The target is a bacterial HTH merR-type domain-containing protein.

Target sequence: MKRYSIDTLIEILDVRPSFIKRLEQAEIILPMVQGKETFYTEYDIGMLLLAKDLKEMGINLAGIEVILEMRERMLTIRKEADDILYRLLKYIYENIKKDRRRWKTHER

Starting nanobody, numbered sequentially along the chain: EVQLVESGGGLVQPGGSLRLSCAASGVTGTPPRGGWFRQAPGKGREFVATHERKGNSYRTNYADSVKGRFTISRDNAGNSVYLQMNSLRAEDTAVYYCLFIAYVYTGDLLAEIYWGQGTQVTVSS

Folding the sequences together gives this model.
Amino acid sequence: MKRYSIDTLIEILDVRPSFIKRLEQAEIILPMVQGKETFYTEYDIGMLLLAKDLKEMGINLAGIEVILEMRERMLTIRKEADDILYRLLKYIYENIKKDRRRWKTHER
Amino acid sequence: EVQLVESGGGLVQPGGSLRLSCAASGVTGTPPRGGWFRQAPGKGREFVATHERKGNSYRTNYADSVKGRFTISRDNAGNSVYLQMNSLRAEDTAVYYCLFIAYVYTGDLLAEIYWGQGTQVTVSS
Repeated sequence: MKRYSIDTLIEILDVRPSFIKRLEQAEIILPMVQGKETFYTEYDIGMLLLAKDLKEMGINLAGIEVILEMRERMLTIRKEADDILYRLLKYIYENIKKDRRRWKTHER
Repeated sequence: EVQLVESGGGLVQPGGSLRLSCAASGVTGTPPRGGWFRQAPGKGREFVATHERKGNSYRTNYADSVKGRFTISRDNAGNSVYLQMNSLRAEDTAVYYCLFIAYVYTGDLLAEIYWGQGTQVTVSS
């Protein structure tokens, strides 16, 4: 996992420090702290980039918060669906494997 | 897989010029943002320039130390980023790294950052 400083984010995204701070205060961006160091990940960069684009479209901070919260809910739903699908596929595979093993045992 | 290949570095006298190129391969779509950082021996990585594409327009940003001397640009397809470096000084000696930020639409990430491996620029008399 790549780690980025706040200075790098400001430079890469061409955003003001105050913009990042407002998103942190709104808990849209949650920087990681390890020892004395604060760092950001590619997840944070994506969230910042989307928030920046929405702001440039004229959407205020409250609207940005709603949009990003809706995205988080959609990702959770997708993860739950993926987990269900994985469990179903595993069950199907294991029953196919059991059927093949049972068939071989009773062959003859 | 996305890979970045820098080229155009080398040895140049003070006051000279170089043009760095960075070509992305394996990219789907046009990355919204590209740029250059540099790292001199014994120092941390330093911002040089960024280029942001927004529809038919673009926005650039430069470190104060290179404003007026360096120009960042991109090709029409947007898969390459260039750095024209003029009026080079000894303090511009560094390894120059390109980067691209691309939107992604799979998994939990909205964007990925790709870094090149670097190209050496040496300015000496």

All structures and binding effects described here are inferred by computation, and none has been measured.

The first candidate combines K54L, D108M and L110I, and against the target it is predicted to perform worse than the running best, which is the starting design. In that design, Lys54 in the binder's CDR2 forms a salt bridge with target Glu56. In CDR3, Asp108 makes a backbone hydrogen bond to target Arg71, and Leu110 rests against target Gly46, Met47, Leu50 and Arg71. The edits remove two charges and reshape a hydrophobic contact, but the variant has no reliable modelled pose, and their effects cannot be separated.

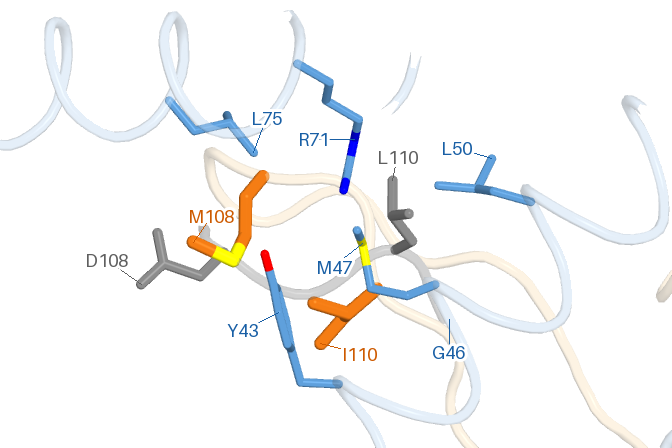
D108M and L110I near target Tyr43, Met47, Leu50 and Arg71, with old side chains in gray, new ones in orange and target residues in blue. Here and below, any dashes link polar atoms that lie close in one sampled model; the discussion ignores those that don't recur across predictions.

Once D108E is introduced, the nanobody is predicted to be neither a tighter nor a weaker binder. Glu108 keeps the charge and the backbone hydrogen bond to target Arg71, and its longer side chain reaches target Tyr43. Binder Lys54 also settles against target Glu56. These additions bring no clear benefit, so Asp108 stays.

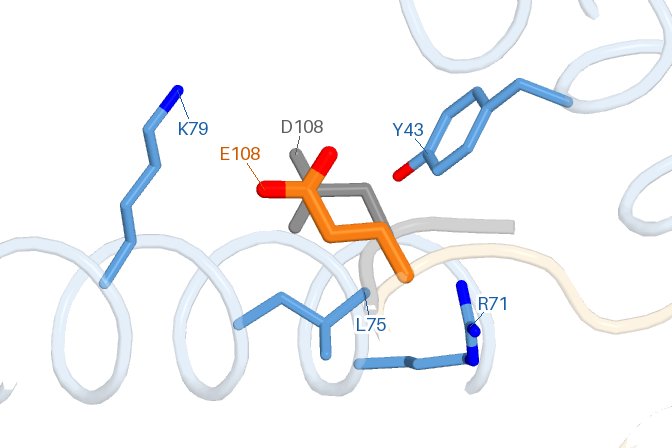
D108E beside target Tyr43, Arg71, Leu75 and Lys79.

For the binder carrying L110I alone, the computed association with the target is disfavored relative to the running best. Leucine's contacts with target Gly46, Met47, Leu50 and Arg71 give way to an uncertain pose. Isoleucine is the same size and similarly hydrophobic, but it branches closer to the backbone, so this helical surface probably selects for shape. This edit could account for the first candidate's setback, though that does not clear the other two.

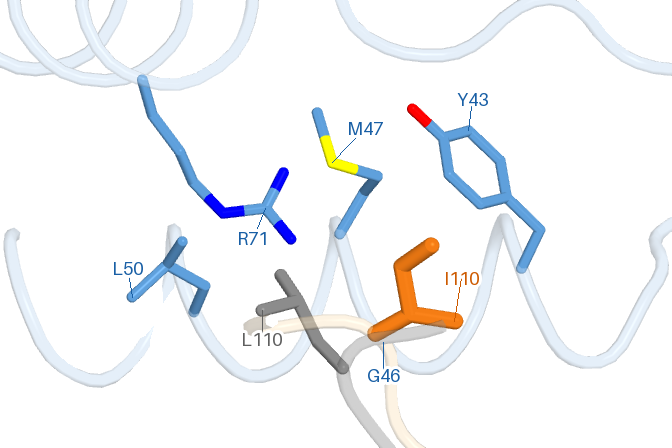
L110I among target Tyr43, Gly46, Met47, Leu50 and Arg71.

Predicted binding after T50E, G107V and D108N is far worse than that of the running best. Thr50 in CDR2 originally lies against target Ile12, while Gly107 in CDR3 only grazes target Leu75 and Arg78. No dependable pose emerges for the variant. A charge beside Ile12 could be costly, as could the loss of glycine's flexibility or of Asp108's charge, but none is tested alone here.

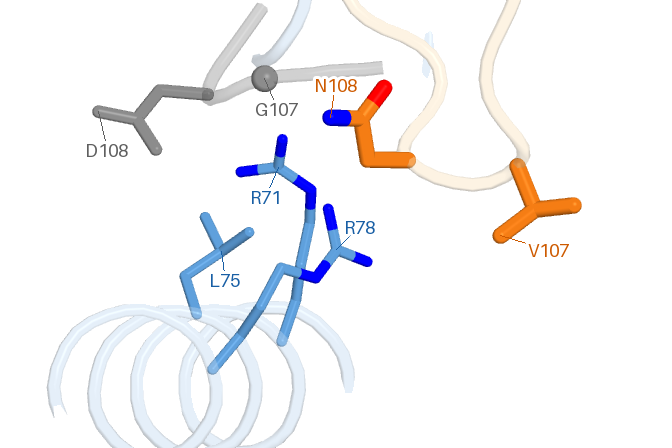
D108N and G107V laid onto the earlier design's pose, near target Arg71, Leu75 and Arg78.

Against the target, the variant with I101N, G107R and L110F is expected to perform far worse than the running best. All three edits lie in CDR3, and the complex can no longer be modelled with confidence. Asparagine replaces a hydrophobic partner of target Ile12, arginine brings a positive charge near target Arg78, and phenylalanine puts a rigid ring where Leu110 fitted. Any of these might contribute.

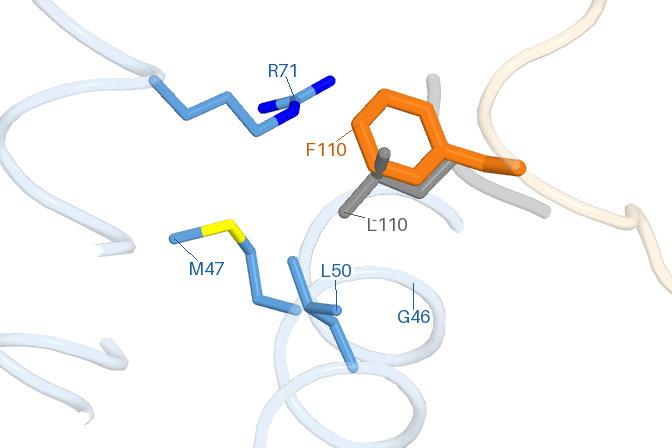
L110F laid onto the earlier design's pose, against target Gly46, Met47, Leu50 and Arg71.

With A111N, the nanobody becomes a far weaker binder in the prediction. Ala111 in CDR3 makes only glancing contact with target Glu42, Gly46 and Leu49, yet this single edit leaves no trustworthy pose. A likely reading is that alanine sits close to the target helix, with little room for a larger side chain, particularly a polar one. A residue with little contact is not necessarily free to change.

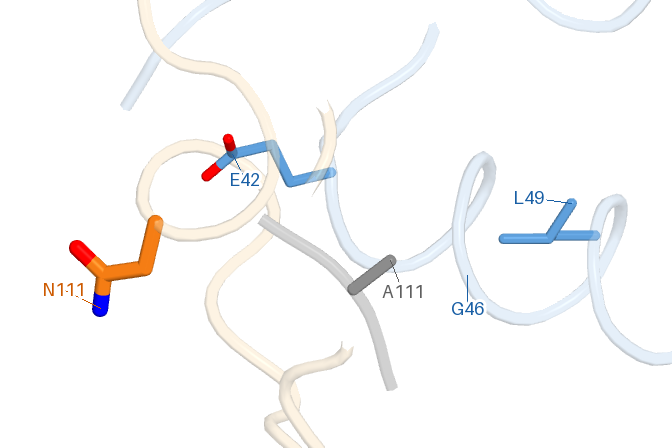
A111N laid onto the earlier design's pose, facing target Glu42, Gly46 and Leu49.

For the binder carrying L109D, L110M and A111Q, the modelled association is strongly disfavored relative to the running best. Leu109 originally leans on target Glu42 and Tyr43, so aspartate would bring one negative charge near another. Methionine changes the shape at position 110, and glutamine again enlarges position 111. The pose is unresolved and the individual causes are unknown, so the starting design remains the running best.

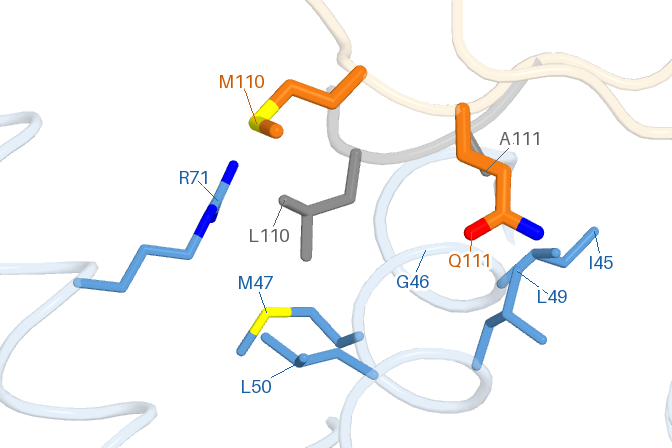
L110M and A111Q laid onto the earlier design's pose, near target Ile45, Gly46, Met47, Leu49, Leu50 and Arg71.

Binding after I113V is predicted to be better than that of the running best. Like isoleucine, valine at this CDR3 position nestles against target Tyr4 and Ile45 and makes a backbone hydrogen bond to target Glu42. It adds another to target Lys2, while neighboring binder Glu112 gains contact with Glu42. Trimming one carbon may let the backbone settle closer while preserving the hydrophobic fit. I113V is carried forward.

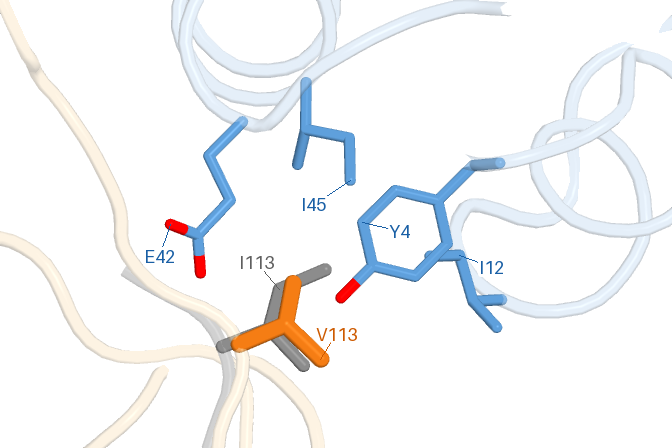
I113V among target Tyr4, Ile12, Glu42 and Ile45.

Against the target, the K54R, R59V and A111P variant performs worse than the running best in the calculations. In CDR2, Lys54 and Arg59 both formed salt bridges with target Glu56. Both are lost: Arg54 lies near the like charge of target Lys52, and Val59 finds no lasting partner.

Pro111 does pack against target Gly46 and Leu49, and binder Leu99 and Leu109 gain contacts with target Ile12 and Arg71, respectively. However, binder Ile101 shifts from Ile12 to Leu49, and hydrogen bonds disappear from binder Arg33 to Ile12 and from binder Tyr103 to target Asp53. The new packing apparently fails to repay the lost polar interactions.

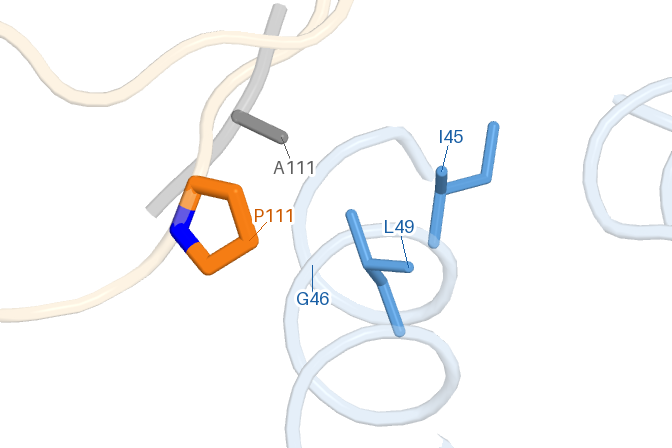
A111P beside target Ile45, Gly46 and Leu49.

Once D108Y is introduced, the nanobody is expected to be a weaker binder. In the model of the running best, Asp108 touches target Tyr43 and Leu75 and forms a salt bridge with target Lys79, in addition to its backbone bond to Arg71. Tyrosine holds none of these contacts steadily, and binder Leu109 loses touch with target Glu42. Since glutamate was tolerated earlier, an acidic side chain seems to suit this basic neighborhood better than a neutral ring.

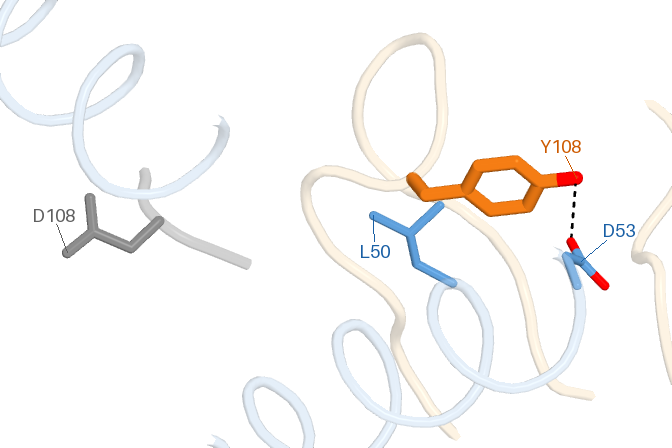
D108Y with the old binder laid onto the new pose, shown with target Leu50 and Asp53.

For the binder carrying Y103P, the predicted association is disfavored relative to the running best. Tyr103 in CDR3 both packs against target Leu49 and hydrogen bonds to target Asp53. Proline keeps neither contact, presumably because it lacks the reach and the polar tip, and it may also distort the loop. Binder Arg33 loses contact with target Leu13 as well. Binder Glu52 is no longer close to the like-charged target Glu56, but that relief is evidently insufficient.

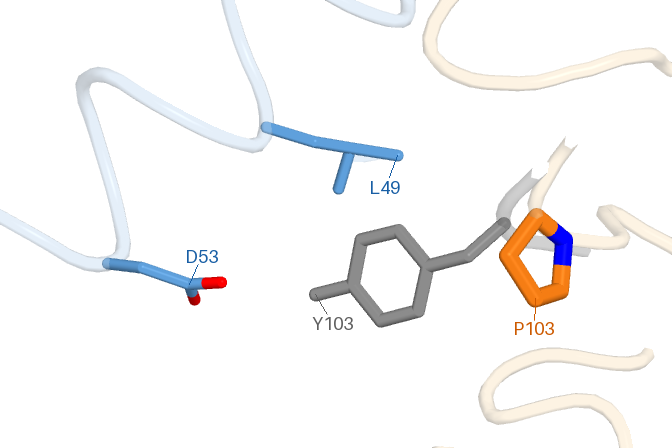
Y103P next to target Leu49 and Asp53.

Computed binding after N56T, I101V and E112A is better than that of the running best. Position 56 in CDR2 has no stable target contact before or after. In CDR3, Val101 only brushes target Ile12, Ile45 and Leu49, whereas isoleucine packed on Ile12, and Ala112 retains just a trace of the contact with target Glu42. Removing a negative charge beside Glu42 may help, but the contacts do not explain the gain. All three edits are carried forward.

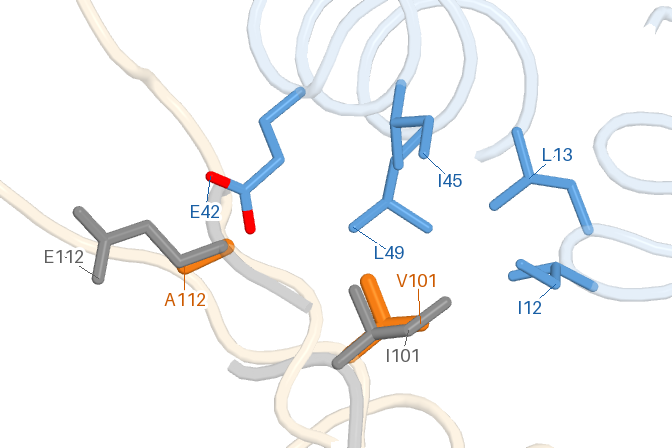
I101V and E112A near target Ile12, Leu13, Glu42, Ile45 and Leu49.

Against the target, the R33T, E52I and L109Q variant is predicted to perform better than the running best. Arg33 in CDR1 sat near target Lys52, and the binder's Glu52 in CDR2 sat near target Asp53 and Glu56, so the edits remove like-charge pairings at both positions. Thr33 keeps the hydrogen bond to the backbone of target Ile12 and packs against that residue, while Ile52 covers target Ile12, Leu13 and Asp14. Gln109 exchanges leucine's packing for a hydrogen bond to target Glu42.

The surroundings adjust too. Binder Arg59 moves its salt bridge from target Glu56 to Asp14 and leaves the vicinity of Lys52, while framework Asn61 stops packing on Asp14. Binder Pro32 meets target Leu49, and binder Thr50 bonds to the backbone of target Glu11. Less repulsion and better hydrophobic coverage plausibly explain the gain, although no single edit can claim it. All three join the running best.

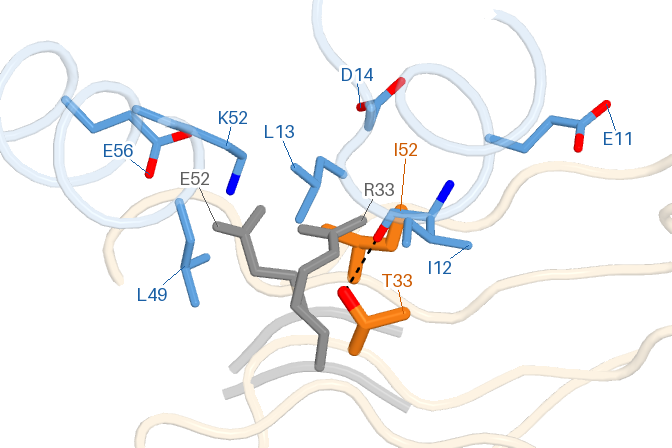
R33T and E52I around target Glu11, Ile12, Leu13, Asp14, Leu49, Lys52 and Glu56.

With I52F, R53K and A111L, the nanobody becomes a far weaker binder in the model. Phe52 touches the same target residues as isoleucine. Lys53, though still positive, loses the salt bridge to target Asp53 and the backbone hydrogen bond to target Lys52 that the binder's Arg53 made in CDR2.

Leu111 packs against target Ile45, Gly46 and Leu49, and binder Arg59 gains packing on Asp14. Meanwhile, binder Val113 loses Ile45, and the hydrogen bonds from binder Asn61 to Asp14 and Tyr103 to Asp53 are gone. The bulkier side chains may be displacing their neighbors, which would fit the other results at position 111.

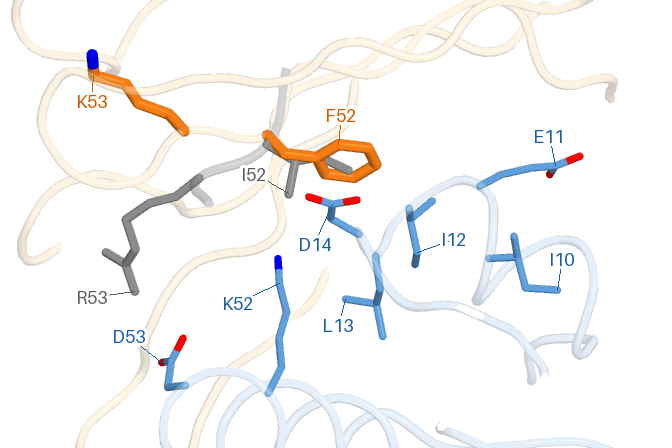
I52F and R53K near target Glu11, Ile12, Leu13, Asp14, Lys52 and Asp53.

For the binder carrying K54T, the predicted association is on par with the running best. The salt bridge to target Glu56 gives way to faint contact with Glu56 and target Lys52, while binder Ala111 gains contact with target Ile45. The bridge therefore seems dispensable in this design, perhaps because water competes for the charges. The edit is not kept.

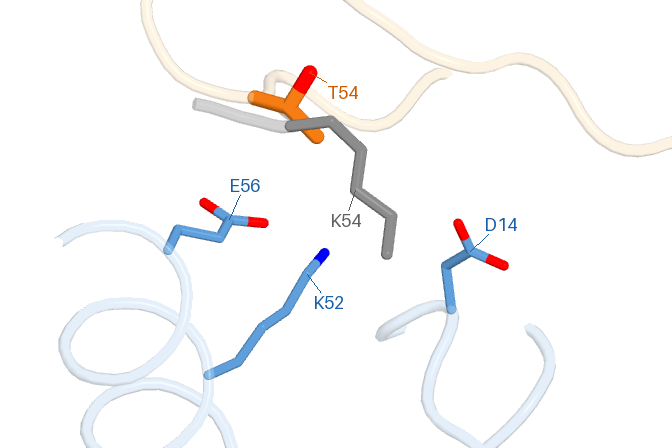
K54T near target Asp14, Lys52 and Glu56.

Modelled binding after K54S, G55L and Y103K is also on par with that of the running best. Ser54 replaces the salt bridge to target Glu56 with a hydrogen bond. Leu55 in CDR2 keeps glycine's backbone bond to Glu56 and adds packing against it and target Met57. Lys103 gives up tyrosine's contacts with target Leu49 but engages target Asp53 through a salt bridge, which proline could not do. Contact with target Ile45 passes from binder Val113 to Ala111. Gains and losses appear to balance, and the running best is unchanged.

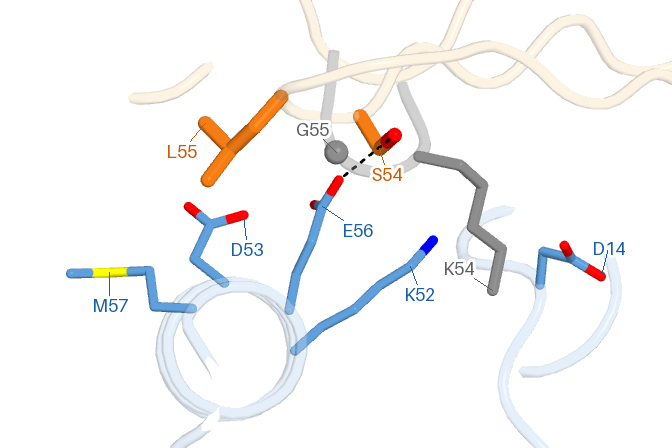
G55L and K54S beside target Asp14, Lys52, Asp53, Glu56 and Met57.

Against the target, the V113Y variant is expected to perform far worse than the running best. Valine fits against target Tyr4 and Ile45 with its backbone bonded to target Lys2 and Glu42, whereas tyrosine yields no convincing pose. Together with the benefit of shortening isoleucine to valine, this suggests a tight space that a large ring overfills.

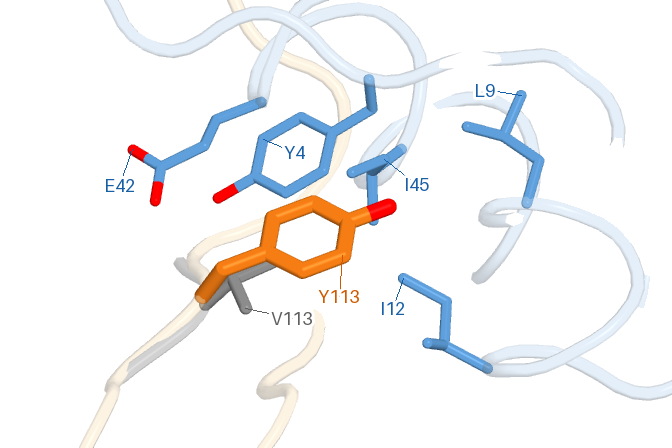
V113Y laid onto the earlier design's pose, among target Tyr4, Leu9, Ile12, Glu42 and Ile45.

Once I52N, R53G and R59G are introduced, the nanobody is predicted to be a weaker binder. Asn52 hydrogen bonds to the backbone of target Ile12 and touches Leu13, but covers less of the surface than isoleucine did. The glycines lose the arginines' salt bridges to target Asp53 and Asp14. Binder Thr33 loses its hydrogen bond to Ile12, and binder Val101, which packs on Ile12 in the running best, loses that contact. Binder Thr50 gains packing on Ile12, and Asn61 trades its hydrogen bond to Asp14 for packing. The loss is probably shared among several of these changes, and the edits are dropped.

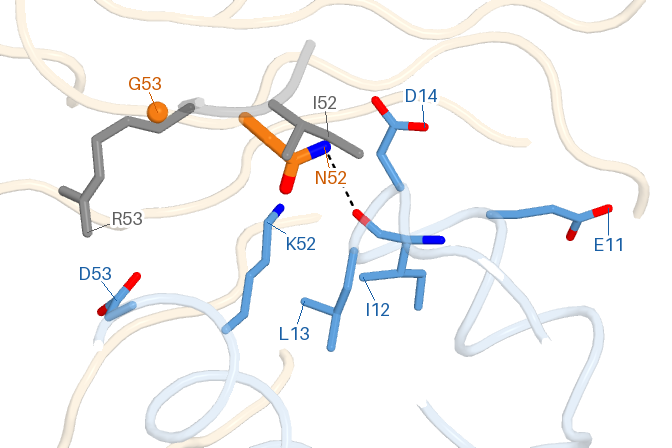
I52N and R53G near target Glu11, Ile12, Leu13, Asp14, Lys52 and Asp53.

The best design overall carries R33T, E52I, N56T, I101V, L109Q, E112A and I113V. It has a confidently modelled interface and is predicted to bind far better than the starting nanobody.

Final sequence: EVQLVESGGGLVQPGGSLRLSCAASGVTGTPPTGGWFRQAPGKGREFVATHIRKGTSYRTNYADSVKGRFTISRDNAGNSVYLQMNSLRAEDTAVYYCLFVAYVYTGDQLAAVYWGQGTQVTVSS

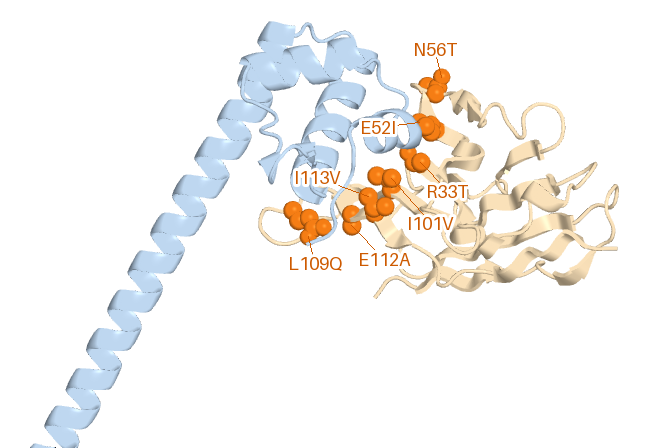
The whole final complex, with the target in pale blue, the binder in pale orange and the side chains that differ from the start as orange spheres.

The predictions favor a binder that surrounds target Ile12 with uncharged side chains, here Thr33, Ile52, Val101 and framework Phe37, with framework Phe47 against neighboring Glu11. In CDR3, they favor leucine at 110 against target Gly46, Leu50 and Arg71, a small alanine at 111, and valine at 113 against target Tyr4 and Ile45. Framework Trp115 adds packing and a hydrogen bond to Tyr4.

Around these contacts, the favored binder answers the target's charges with an acidic residue at 108 near Arg71 and Lys79, glutamine at 109 for Glu42, and arginines at 53 and 59 for Asp53 and Asp14, although the last three are supported only by combined edits. Position 103 appears to need a long side chain with a polar tip that reaches target Asp53, while position 54 is more forgiving. The predictions argue against reshaping Leu110, enlarging positions 111 or 113, and placing tyrosine at 108 or proline at 103. More tentatively, they also disfavor like charges near target Glu42, Lys52, Asp53 and Glu56.